Student: The target is a GreA/GreB family elongation factor from Ramlibacter. Which site does the antibody Fv cover?

Target sequence: MDAVNLGERTLTELDFGRLSQLREVQTSFQFSTLLDRADVVEPLLAPCDVVTMYAQVDLEDVATGRRHRFVLCYPGQTEPREGYISVLSPVGMALIGLRVGAVAQWHSPSGQPCKARVMAVSRIAQFSA

Starting design: VH: QVHLVQSGAEVKKPGASVKVSCKASGYDITGRLLHWVRQAPGQRLEWMGWIFAKAGKTRYSQKFQDRVTITRDTSASTAYMELSSLRSEDTAVYYCALFLHRRSEPIGSIWGQGTMVTVSS VL: DIVMTQSPDSLAVSLGERATINCKSSQNLFNSSNGRNGLAWYQQKPGQPPKLLFYWASTRASGVPDRFSGSGSGTDFTLTISSLQAEDVAVYYCHQYYSKSRTFGGGTKVEIK

The two are predicted to dock like this:
């Protein structure tokens, strides 16, 4: 069984700070390892193509070519009909801190391995500062 | 108004350690990267590492990683840089800094006043 | 580590004249993901900590006079003082924050001729 890609992610100071607080109340080996290995950057230095909290992410399934669109949010903010997924979900943890062109990997609820390429990242106006 | 105030100058013998403090006032810096940089007399600035105090996460430059430890006391709004196994070439001014600080609209940097560490027999 | 090389090491310029400082990096600092260069300029006057002048190579920090300008991309960057003033006597450093291990240039000392 392959672990989720726990390679170094790029998180803003704000996202890292909030996710670190989230780890104190909701944690897993994968989430803790993700945060421990993450690079942290000043907000002005964050690449525009990095998957941040509240980013809209366009994905393409590597095997099927099927397209998906998600928005990463904190637990309690999910809206499945609108594609709002928790950062703590398998997909959310696979996406946070990745860049356009990277491949996210996770396991489906049935245990099937999934791979999707990050095709685009954008910000949602209602969460823009 | 944000200020970074560092501990006073130190004189050390080779082989000793030094611990420099950096106290923040006027701003909660625990959600920011606080950098440590040194400058030997007449030499270039050298980045040593950073701490994200809220989580205690650090990153060190490869040159210093075996000898530097950066810590914090969030209740005192203070960060510390400790350099061990001192040599004469460690004689320098040591700074703490917020590199790309955004307090309001103007973007700038905030540096402590510097701490002179002298290593001599 | 990314090596930052500045030229000249020192520069003497008459008041009111142009001063030009060059910085070259051993690696490309341009991030195609955000269209920005991970390069900053600092000014350091004797006995003082450094002061930020520019970030992203050409974006002016607060309180920096209009006579200063930053330019360049990739591996070659320039700081220009269009009309040198007495208060501009300082050492100027370029600084890369493109990589996780940030490094500074060797400095350029600017003096009045």

Tutor: With each chain numbered sequentially, the site includes the target's acidic Glu8, Glu13, Asp39, Glu42 and Asp49, and its hydrophobic Phe16, Val40, Leu44 and Leu45. The structures and binding effects, however plausible, are computed rather than measured. Each variant is built from and compared with the best design so far, the template.

Student: Would swapping the template for the VL Arg36Lys variant improve our hit?

Tutor: No, it is predicted to be a lateral change, so the template stays. Both side chains are positive, and neither keeps a lasting contact with the target from this CDR-L1 position.

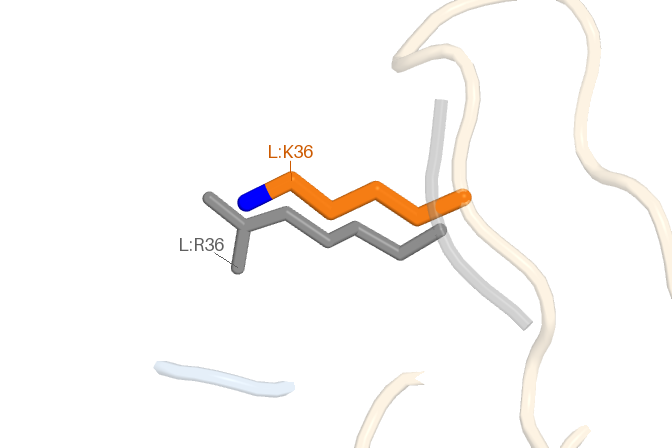
VL Arg36Lys, old side chain gray and new orange, with no target residue (blue in other close-ups) near enough to draw. Here and below, any dashes link polar atoms that lie close in one sampled model; the text goes by what most predictions agree on, which may be fewer bonds.

Student: Is VH Leu33Phe predicted to bind more strongly?

Tutor: No, more weakly, so leucine stays. In CDR-H1 it nestles against target Glu13, Val40, Val41 and Glu42, with a backbone hydrogen bond to Glu13. Phenylalanine also reaches target Pro43, but that bond disappears and the pose shifts. The ring is probably too bulky.

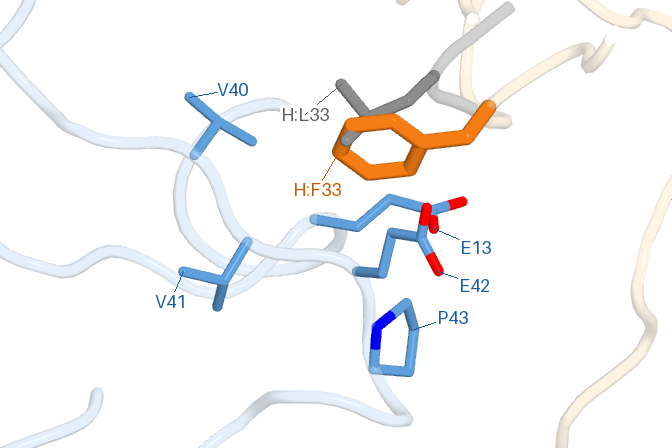
VH Leu33Phe with target Glu13, Val40, Val41, Glu42 and Pro43.

Student: Does VL Asn31Asp + Asn34Arg make the binder stick better?

Tutor: Yes, predicted binding improves, and this becomes the template. In CDR-L1, Arg34 gains a hydrogen bond to the backbone of target Ala46, while Asp31 loses asparagine's hydrogen bond to target Arg99 and only grazes it. Arginine's reach may help, but neither replacement can be credited alone.

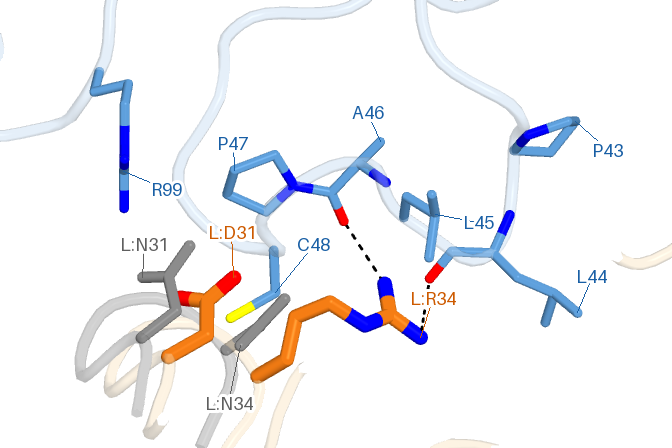
VL Asn31Asp + Asn34Arg with target Pro43 through Cys48 and Arg99.

Student: Choose a label for VL Arg36Lys on this template: beneficial, detrimental or neutral.

Tutor: Beneficial in the prediction, and it is kept. Lysine still makes no stable target contact, but nearby VL Ser33 gains a hydrogen bond to the backbone of target Cys48, while VH Arg32 loses its salt bridge to target Glu13. The benefit may be indirect, depending on the loop's altered neighbors.

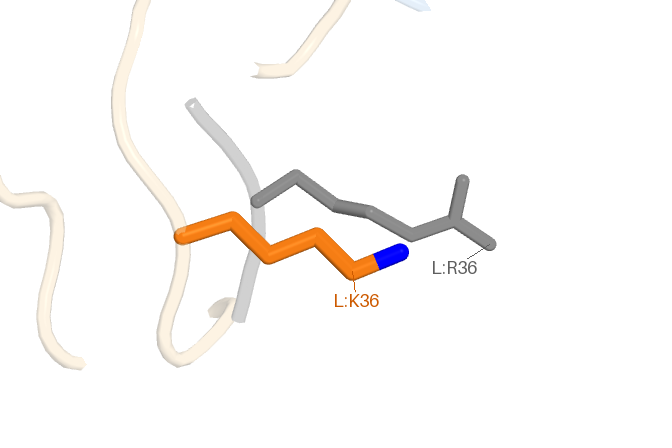
VL Arg36Lys, with no target residue close enough to show.

Student: Judge VL Ser33Phe: does binding drop?

Tutor: Yes, predicted binding drops, so serine stays. It hydrogen-bonds to target Asp49 and the Cys48 backbone. Phenylalanine lacks the hydroxyl and merely rests against Asp49, which likely explains the loss.

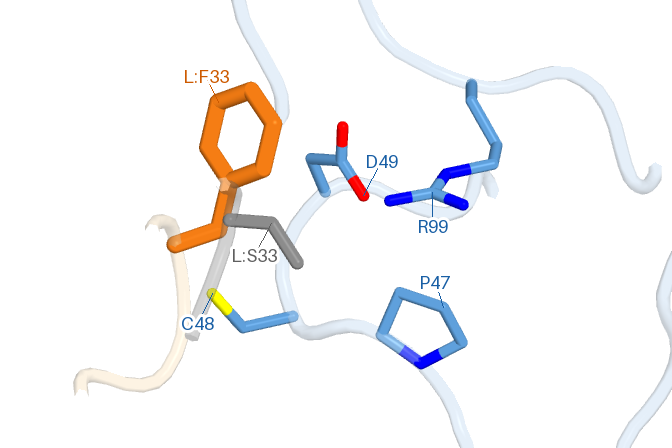
VL Ser33Phe with target Pro47, Cys48, Asp49 and Arg99.

Student: Would VL Ser33Trp improve on the template?

Tutor: No, it is a predicted setback and is discarded. Tryptophan touches target Asp49 and Val100 but forfeits the same hydrogen bonds. Both aromatic replacements suggest that a small polar side chain suits this spot.

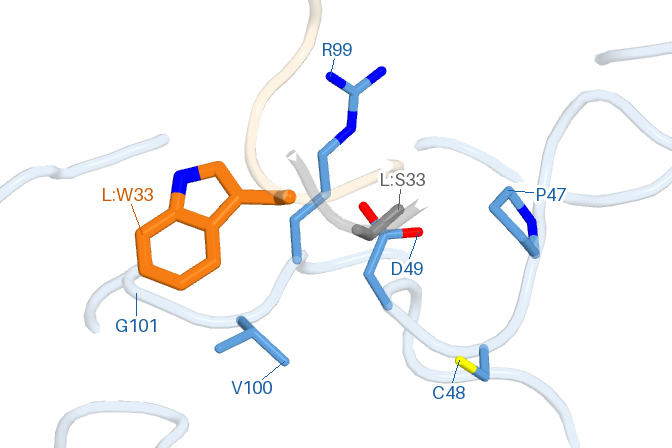
VL Ser33Trp with target Pro47 through Asp49 and Arg99 through Gly101.

Student: Is VH Leu100Ile predicted to bind more strongly?

Tutor: Yes, it appears to, and it becomes the template. This CDR-H3 leucine only brushes target Leu44, and isoleucine holds no consistent contact in this model. The branch moves closer to the backbone, but the contacts do not explain the gain.

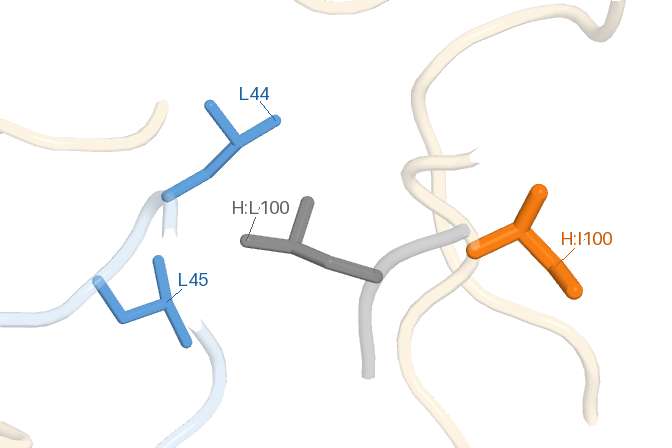
VH Leu100Ile with target Leu44 and Leu45.

Student: Does VH Lys54Glu make it stick better?

Tutor: No, predicted binding is far worse, so lysine stays. In CDR-H2 it skims target Gly17 and Gln21, whereas glutamate hydrogen-bonds to Gln21. Turning a positive charge negative near an acidic surface may cost much more than that bond returns.

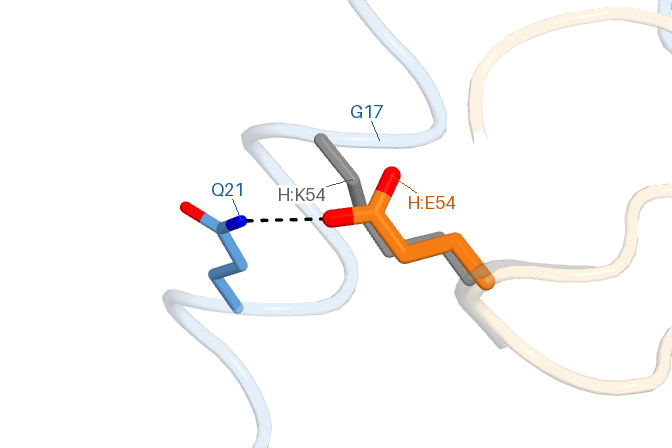
VH Lys54Glu with target Gly17 and Gln21.

Student: Is VL Ala61Val beneficial, detrimental or neutral?

Tutor: Detrimental, as modelled, and it is dropped. Neither residue engages the target steadily from this CDR-L2 position, so the contacts offer no explanation.

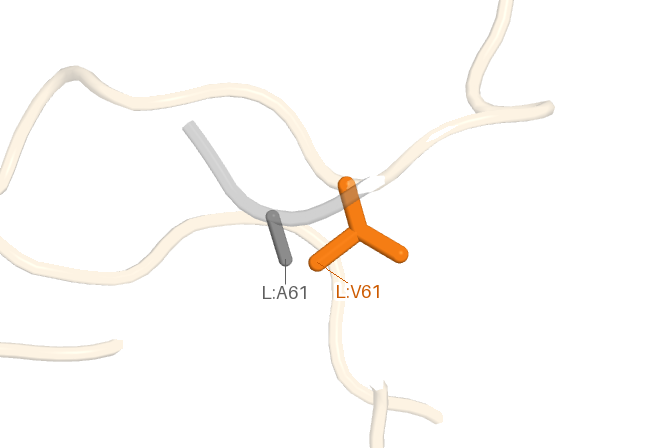
VL Ala61Val, with no target residue within drawing range.

Student: Judge VL Ser101Asp: does binding drop?

Tutor: No, it is predicted to hold steady, and the template stays. This CDR-L3 position has no persistent target contact before or after, which may be why the added charge is tolerated.

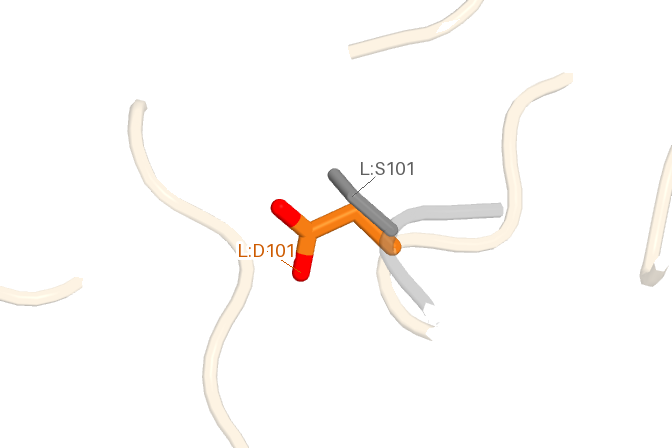
VL Ser101Asp, with no target residue near enough to draw.

Student: Would switching to VH Ser109Ala improve our hit?

Tutor: No, it is a large predicted setback, so serine remains. Neither residue holds on to the target. The hydroxyl might support the shape of CDR-H3, but the contacts leave the cause open.

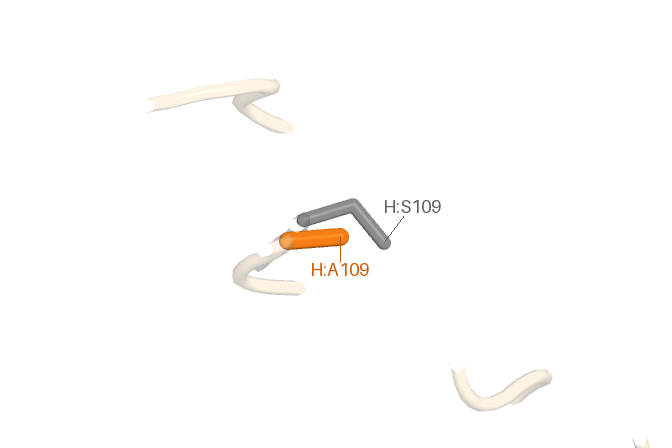
VH Ser109Ala, with no target residue close enough to show.

Student: Is VH Ile107Thr predicted to bind more strongly?

Tutor: No, it appears comparable, and isoleucine stays. This CDR-H3 residue lies against target Leu44, which the smaller, polar threonine hardly reaches. That contact seems to contribute little.

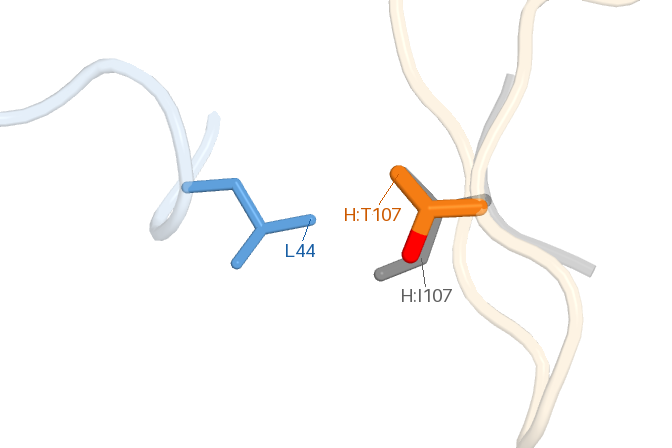
VH Ile107Thr with target Leu44.

Student: Does VH Pro106Thr make the binder stick better?

Tutor: Yes, computed binding improves, making this the template. Neither residue has a sustained target contact. Removing proline's backbone constraint may let CDR-H3 settle more favorably, though the contacts do not establish that.

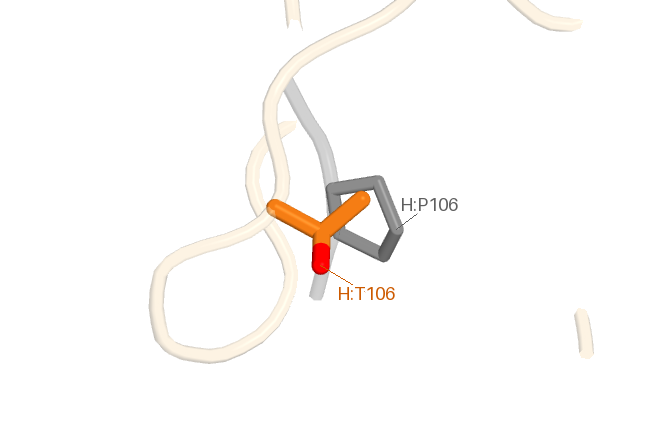
VH Pro106Thr, with no target residue within drawing range.

Student: Which label fits VH Arg59His + VL Asp31Thr: beneficial, detrimental or neutral?

Tutor: Detrimental by prediction, so neither is kept. VH Arg59 in CDR-H2 forms salt bridges with target Glu8 and Asp39, which histidine loses. VL Asp31 by now pairs with target Arg99, whereas threonine retains only the contact with target Pro47. VL Ser33 also loses its hydrogen bonds. Lost charge pairing is a plausible cause, but the blame cannot be divided.

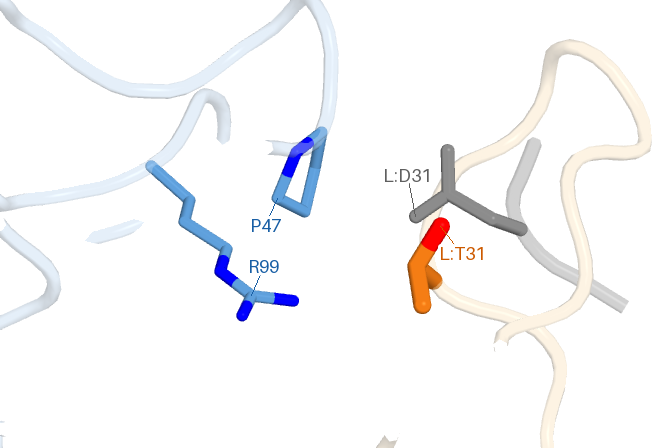
VL Asp31Thr with target Pro47 and Arg99.

Student: Judge VH Lys54Leu + VL Arg34Tyr: does binding drop?

Tutor: Yes, modelled binding drops, and the template stands. Leucine keeps lysine's contact with target Gly17 and adds Gln21. Tyrosine leans on target Pro47 and Cys48 but loses arginine's hydrogen bonds to the Pro43 and Ala46 backbone. Each replacement also removes a positive charge, so either could be responsible.

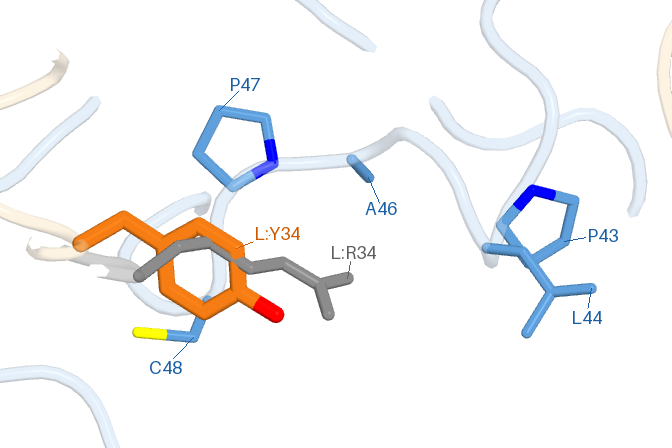
VL Arg34Tyr with target Pro43, Leu44, Ala46, Pro47 and Cys48.

Student: Would VH Ile107Leu improve on the template?

Tutor: No, the prediction is a lateral change, and it is not adopted. Leucine meets target Leu44 as isoleucine does. Together with threonine, this suggests a tolerant position.

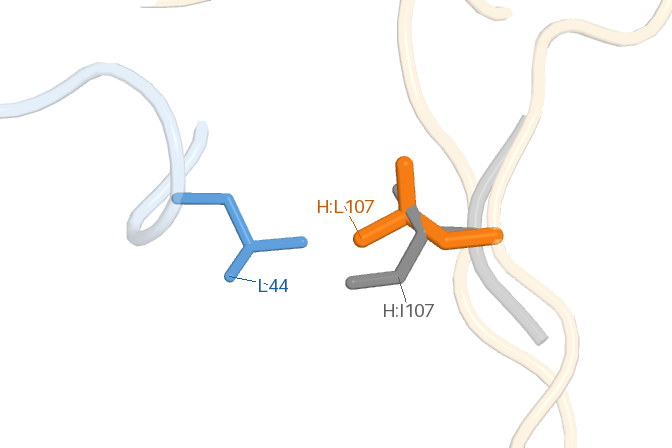
VH Ile107Leu with target Leu44.

Student: Is VH Arg32Trp + Phe99Leu predicted to bind more strongly?

Tutor: No, more weakly, so both are discarded. In CDR-H1, tryptophan still touches target Glu13 but cannot replace arginine's salt bridge. In CDR-H3, leucine loses phenylalanine's faint contact with target Glu42. The missing bridge may matter, though the two effects are not separated.

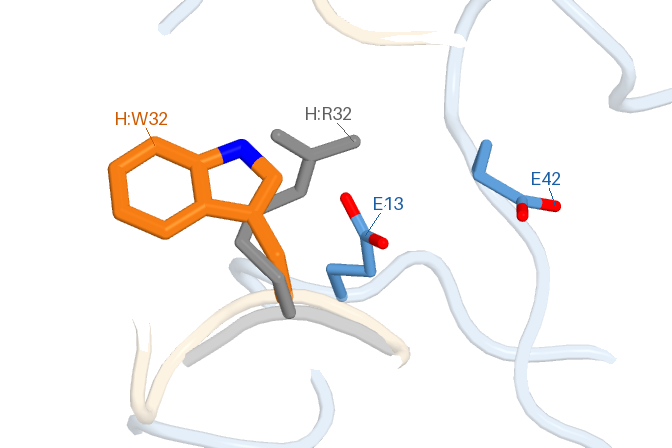
VH Arg32Trp with target Glu13 and Glu42.

Student: Which design is best overall?

Tutor: The one carrying VH Leu100Ile + Pro106Thr and VL Asn31Asp + Asn34Arg + Arg36Lys. It is predicted to bind far better than the start, with a confidently modelled interface.

Final design: VH: QVHLVQSGAEVKKPGASVKVSCKASGYDITGRLLHWVRQAPGQRLEWMGWIFAKAGKTRYSQKFQDRVTITRDTSASTAYMELSSLRSEDTAVYYCALFIHRRSETIGSIWGQGTMVTVSS VL: DIVMTQSPDSLAVSLGERATINCKSSQNLFDSSRGKNGLAWYQQKPGQPPKLLFYWASTRASGVPDRFSGSGSGTDFTLTISSLQAEDVAVYYCHQYYSKSRTFGGGTKVEIK

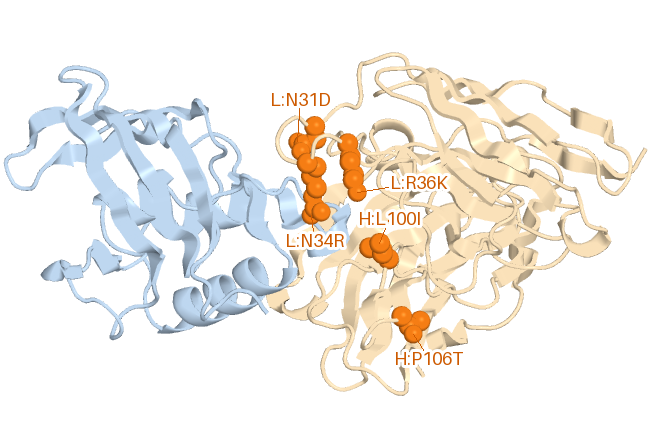
The final complex, target pale blue and binder pale orange, with side chains that differ from the start as orange spheres.

Student: What does this target want from a binder?

Tutor: The predictions favor positive side chains facing its acids: VH Arg32 at target Glu13, VH Arg59 at Glu8 and Asp39, VL Lys100 at Glu8, and VL Arg102 at Glu42. Hydrophobic residues cover the nonpolar patches. VH Leu33, Trp50 and Phe52 gather around target Val40, while in the final model VH Ile100 and VL Tyr55, Trp56 and Tyr97 meet target Leu45.

In CDR-L1 they favor polar partners: a small VL Ser33 bonding to target Cys48 and Asp49, a long VL Arg34 reaching the target backbone, and VL Asp31 opposite target Arg99.

They disfavor aromatic bulk at position 33 of either chain, a negative charge at VH 54, and variants that give up the salt bridges of VH Arg59 or replace VH Arg32. Positions without direct contacts matter too: the predictions prefer VH Thr106 and Ser109, VL Ala61 and, in the altered loop, VL Lys36.